Designing a minibinder against an SMI1/KNR4 family protein

The target is an SMI1/KNR4 family protein from Phenylobacterium sp.

Target sequence: MKPAALALQRFADKWGDPDLLPELVDSGDLAITEHRMGRRFPEAYVHAVTLVGLPLPTLSLSNSLIEADADASDIEAFFTPEEITAGLNAHRTAATPAAFVAFASDSCGDRYGFLCTPGNGARPAEGAVFQMDHETGEVTDVADSFLDWLLDYNQIAFVHFDEA

Starting binder sequence: MSKYTDKEKKKIDRAYFKLVRLMDEFMPEEAGEFEKELEEMVEELMKDPDITAKELQRAMLRFFIETLKELKEKKKNQ

The predicted pose of the binder on its target:
């Protein structure tokens, strides 16, 4: 299992509900999304979501971020391929790079994504993660790679929050 | 909110909106009253000039879980 897939599995184990398996991503569905947008996701992302799936974080992530006073965002959802396609134009403004493609969102509606340049046939191995502001559409760099972005969450001390 | 940095404001907003959304999911009939009460609690806590963004977030999470426990107990006794 490649490093980003292992990190995503740790994210799912640490921040997800133990009774809910991550929603699996079909590689064919992801390829259709890439074809429709004319762009390619980094290999690290594709490998991770097709092997591990899409985690659904619980309030334990929220609580743990608060207790650590962490700068990391309270991630609410990882998008399916269909949701990525449906959301391609969400919150875009003149400030939003055309290459930005969101794969996740947080609790206040900000989005997280890659700058996916039009393909020349070669798939990049990794990609920096950017935050898009839901009000302005501006994007800012938040991690040097998808792996590093996941490691930022996996380093936060777990503080259980009883949702029962 | 002028006493908090932009990052702290985002953390408070994320907590606030997540809890309102979750209450609407779990107890939709009570979600409107919960949001009103949460907003009032936040306003009252912010009168303390020394309250930190972290303390505010903690208070919101505590209020959510206590409200949810009370509402589930009421439904169990009906």

All structures and binding effects here are computed rather than measured, and they may be mistaken.

Candidate 1. With K7T+R14Q+L22I in place, the binder is predicted to bind less well than the starting design, which remains the baseline. In the baseline's first helix, Lys7 forms a salt bridge with the target's Asp71, Arg14 pairs with its Asp106 and Asp110, and Leu22 rests against its Leu59. The candidate cannot be placed reliably, so its contacts are unknown. Removing positive charge opposite these aspartates is a likely cost.

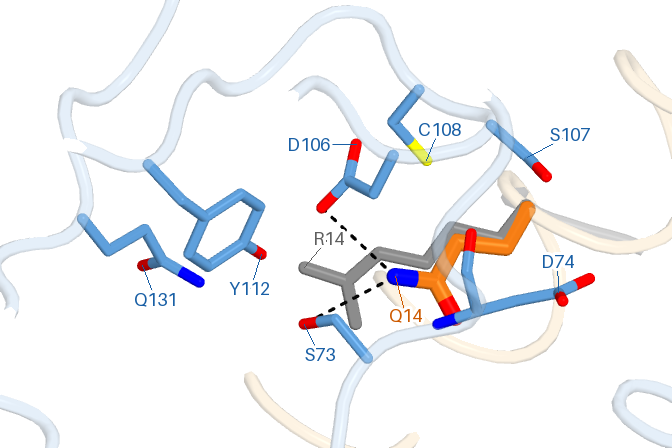
R14Q near the target's Ser73, Asp74, Asp106, Ser107 and Cys108, with the old side chain gray, the new one orange and target residues blue. Only one of the repeated predictions is pictured each time, with dashes for its possible hydrogen bonds; some don't hold up in repeat predictions, and the text doesn't count them.

Candidate 2. Relative to the baseline, F26K+F64Y greatly strengthens the predicted association, and both edits are carried forward. The binder's Phe26 had no lasting contact, whereas Lys26 grazes the target's Glu163. In the third helix, Tyr64 lies against the target's Leu59 just as phenylalanine did. These small differences do not account for so large a gain.

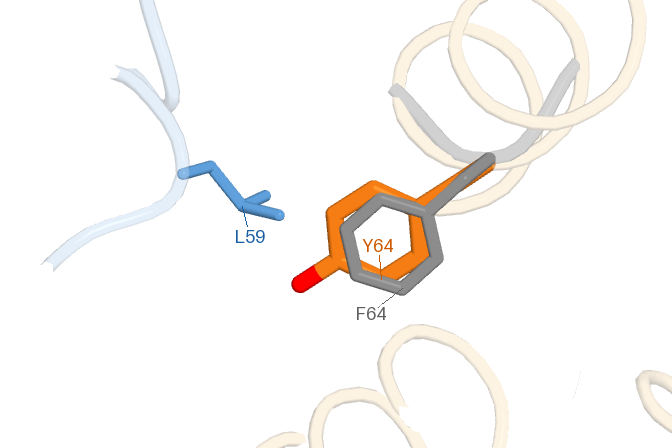
F64Y beside the target's Leu59.

Candidate 3. The E33Q+Q57L variant is expected to bind much less strongly than the baseline and is dropped. The binder's Glu33, in the second helix, makes no steady contact, while Gln57, in the third, leans on the target's Ile66. Leucine might seem a natural partner for isoleucine, but no dependable complex emerges to show what changes.

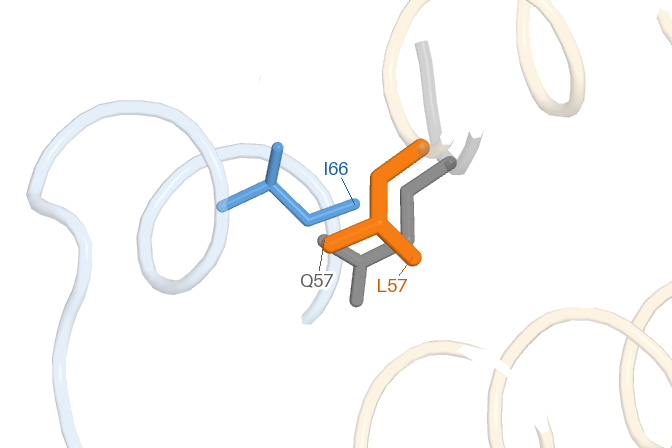
Q57L beside the target's Ile66.

Candidate 4. K7H+R14N is a large predicted step back from the baseline. The binder's His7 trades a salt bridge to the target's Asp71 for a hydrogen bond, and Lys11 loses its own bridge to that residue. Asn14 still reaches the target's Ser107 and Cys108, but arginine's bridges to Asp106 and Asp110 are gone. As in candidate 1, this acidic surface seems to prefer long, positive side chains.

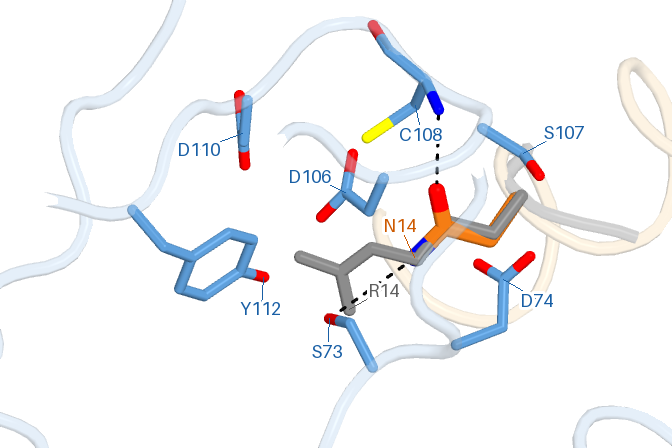
R14N among the target's Asp106, Ser107, Cys108 and Asp110.

Candidate 5. When D13F+R21H is introduced, modelled binding is greatly weakened. The binder's Phe13 only skims the target's Cys108, as aspartate did. Arg21 had a salt bridge to the target's Glu76, which the shorter, mostly neutral histidine hardly reaches. That lost pairing is the most visible explanation, though an exposed phenylalanine may also contribute.

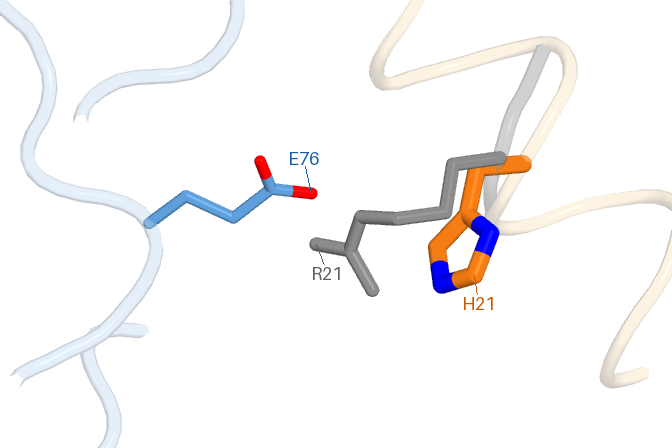
R21H opposite the target's Glu76.

Candidate 6. If the binder acquires Q57L+I65A, the complex is predicted to be much less stable, so the baseline stands. Leu57 keeps contact with the target's Ile66, and Ala65, in the same helix, keeps the target's Phe161 but gives up Glu163. The binder's Lys26 gains a salt bridge to Glu163. However, its Lys11 loses the bridge to Asp71, and its Arg14 and Lys18 lose hydrogen bonds to Ser107 and Ser62, suggesting that the first helix sits less favorably.

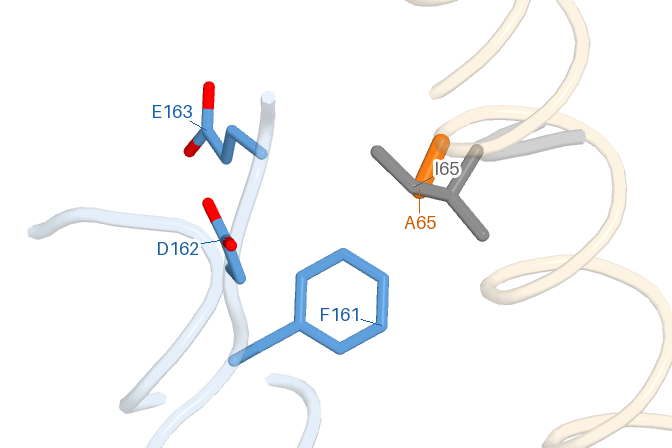
I65A near the target's Phe161, Asp162 and Glu163.

Candidate 7. With K3Q+I65A, the binder is predicted to bind better, and this becomes the baseline. Binder position 3 lies in a loop and has no steady target contact before or after. Ala65 again touches the target's Phe161, and Lys26 again bridges to its Glu163, perhaps using room vacated by isoleucine. The binder's Lys18 gains contact with Asp74, while Lys11 loses its bridge to Asp71. Since alanine is tolerated here, Q57L becomes the likelier liability in candidate 6.

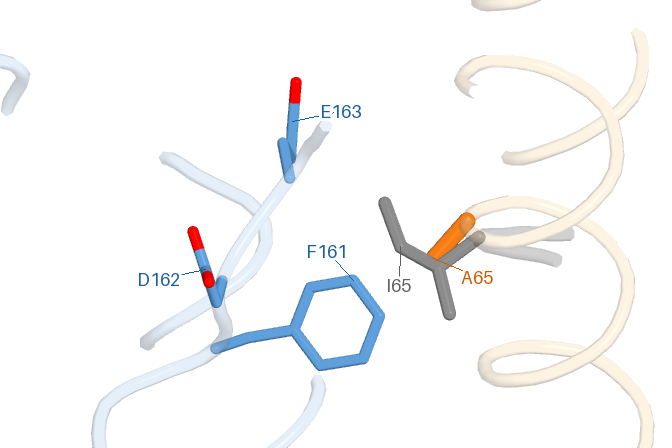
I65A with the target's Phe161, Asp162 and Glu163.

Candidate 8. Against the new baseline, A53V+Q57L weakens the computed association. Binder position 53 stays clear of the target, Leu57 touches the target's Ile66 as glutamine did, and Arg14 loses a backbone hydrogen bond to the target's Ser107. Q57L has now fared poorly with three different partners. This implicates the leucine, although the contacts give no clear reason.

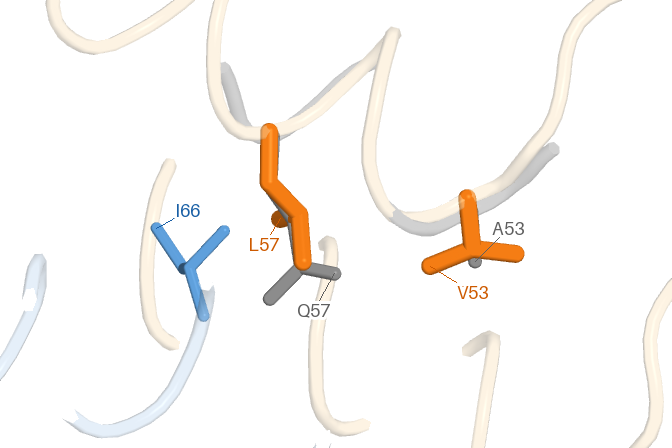
Q57L and A53V, with the target's Ile66.

Candidate 9. The L19A+Y64F variant is predicted to bind less strongly than the baseline. Both binder positions meet the target's Leu59. Phe64 preserves that contact, but Ala19 is too short to do so. Farther away, the binder's Arg14 loses its bridge to Asp106, although Lys11 gains bonds to Asp69 and Asp71. Thinner nonpolar cover over Leu59 may be responsible, but the missing tyrosine hydroxyl could matter too.

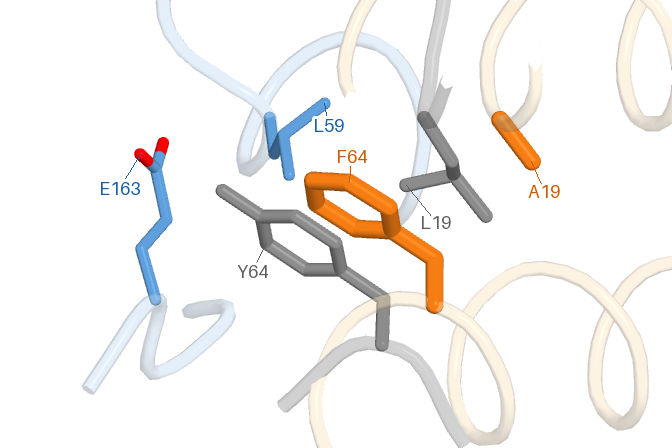
Y64F and L19A, with the target's Leu59 and Glu163.

Candidate 10. K10E+A65V is a large computed regression. In the baseline, the binder's Lys10 bridges to the target's Asp110 and Asp133, while Ala65 sits against its Phe161. The variant's placement is too uncertain to read contacts from. Glutamate facing those aspartates should be repelled, making the charge reversal the stronger suspect.

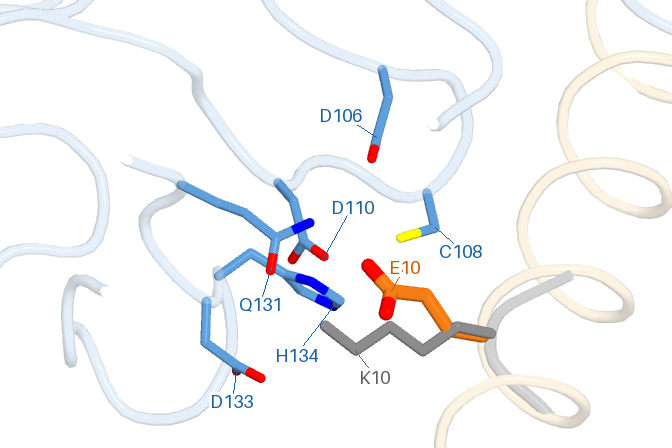
K10E overlaid on the baseline's pose, near the target's Asp110 and Asp133.

Candidate 11. Introducing L61A+A65F sharply weakens predicted binding and leaves no trustworthy model of the complex. The binder's Leu61 normally nestles among the target's Asn63, Ile66 and Phe161. Alanine would probably leave a gap there, while phenylalanine one turn along the helix could crowd Phe161. Moving bulk between neighboring positions need not preserve a fit.

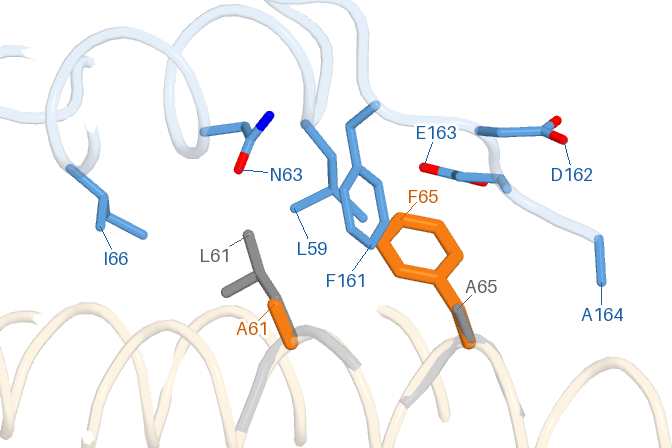
A65F and L61A overlaid on the baseline's pose, near the target's Asn63, Ile66 and Phe161.

Candidate 12. With the binder carrying K11A+Q57K+L61Q, the complex is expected to be far less stable. Lys11 had bridged to the target's Asp69 and hydrogen-bonded to its Ala70 backbone, and alanine's side chain can do neither. The other edits put a charge beside the target's Ile66 and a polar amide against its Ile66 and Phe161. Any of these could hurt, and no reliable pose is available to distinguish them.

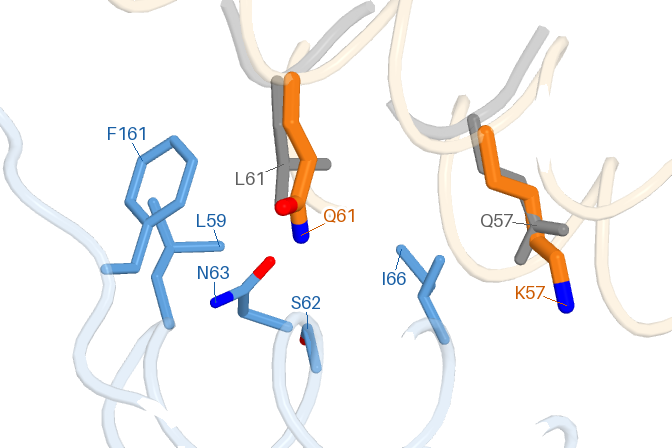
L61Q and Q57K near the target's Asn63, Ile66 and Phe161.

Candidate 13. With K26L+R62Q+T67N, predicted binding improves, and all three edits join the baseline. Leu26 gives up the salt bridge to the target's Glu163 and makes no steady contact, so that bridge appears dispensable. In the third helix, Gln62 newly brushes the target's Phe161, while position 67 remains out of contact. The binder's Lys18 gains a bridge to Glu76, but it and Arg14 lose hydrogen bonds to target serines. These mixed changes leave the gain unexplained.

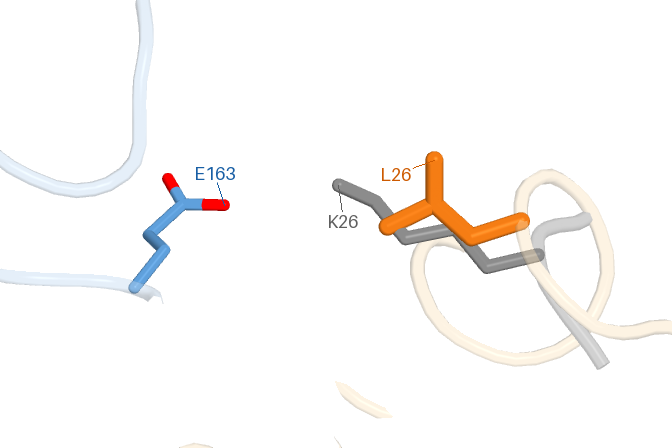
K26L near the target's Glu163.

Candidate 14. Relative to this baseline, K18R+Q57F greatly weakens the modelled association. The binder's Arg18 bridges to the target's Asp74 instead of Glu76 and hydrogen-bonds to its Pro57 backbone. Phe57 spreads across the target's Ser62, Asn63 and Ile66. Meanwhile, the binder's Leu61 loses Ile66 and Ala65 loses Phe161, so the new contacts may come at the expense of the third helix's fit.

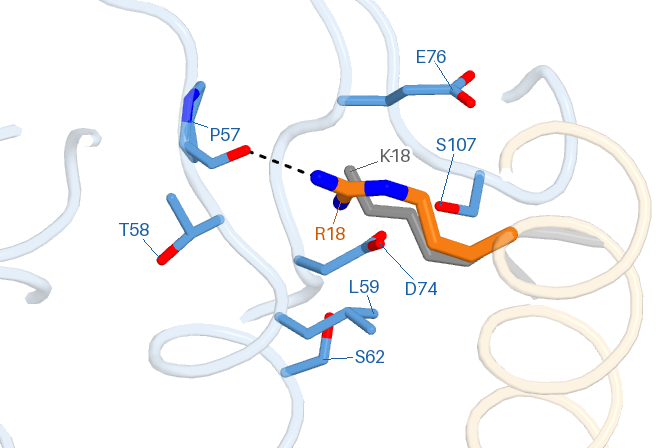
K18R among the target's Pro57, Leu59, Asp74, Glu76 and Ser107.

Candidate 15. The K7W+K54M variant is predicted to bind far less strongly than the baseline. The binder's Trp7 touches the target's Asp71 but cannot form a salt bridge. In the third helix, Lys54 had lain against the target's Ile66 and Glu67 and hydrogen-bonded to the Glu67 backbone, whereas methionine touches Asp69 instead. The binder's Lys18 also loses its bridge to Glu76. Nonpolar bulk seems a poor substitute for lysine along this acidic surface.

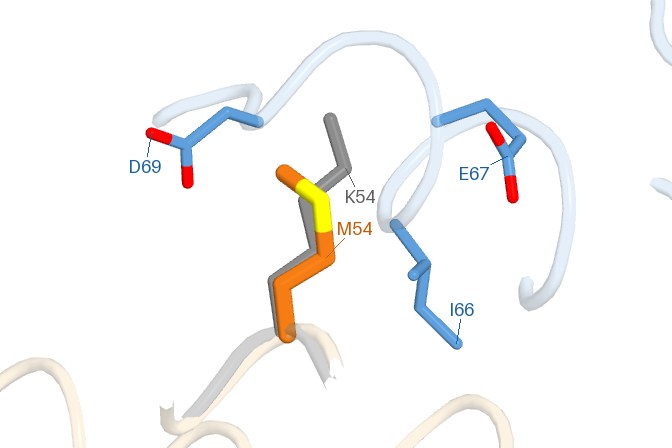
K54M near the target's Ile66, Glu67 and Asp69.

The best design is candidate 13, which differs from the start by K3Q+F26L+R62Q+F64Y+I65A+T67N and is predicted to bind far better, with a confidently modelled interface.

Final binder sequence: MSQYTDKEKKKIDRAYFKLVRLMDELMPEEAGEFEKELEEMVEELMKDPDITAKELQRAMLQFYAENLKELKEKKKNQ

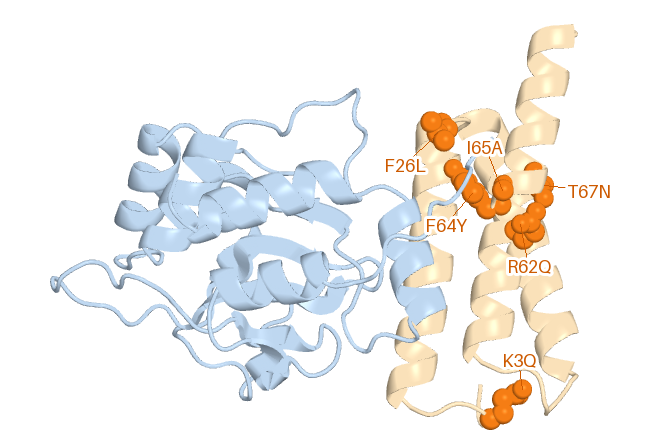
The whole final complex, with the target pale blue, the binder pale orange and side chains that differ from the start as orange spheres.

Because edits always came in groups, preferences at individual positions are inferences. The predictions favor long, positive side chains facing the target's acidic residues. On the binder's first helix, Lys7 and Lys11 serve the loop containing Asp69 and Asp71, Lys10 pairs with Asp110 and Asp133, Arg14 with Asp106, and Lys18 and Arg21 with Glu76. On its third helix, Lys54 and Arg58 engage Glu67.

They also favor well-fitted cover for the target's nonpolar residues: the binder's Leu19, Leu22 and Tyr64 around Leu59, Leu61 against Ile66 and Phe161, a small Ala65 beside Phe161, and glutamine retained at position 57 beside Ile66. The changes to avoid, on these predictions, are neutralizing or reversing those positive charges, shrinking Leu19 or Leu61, making position 61 polar, and replacing Gln57 with leucine, phenylalanine or lysine.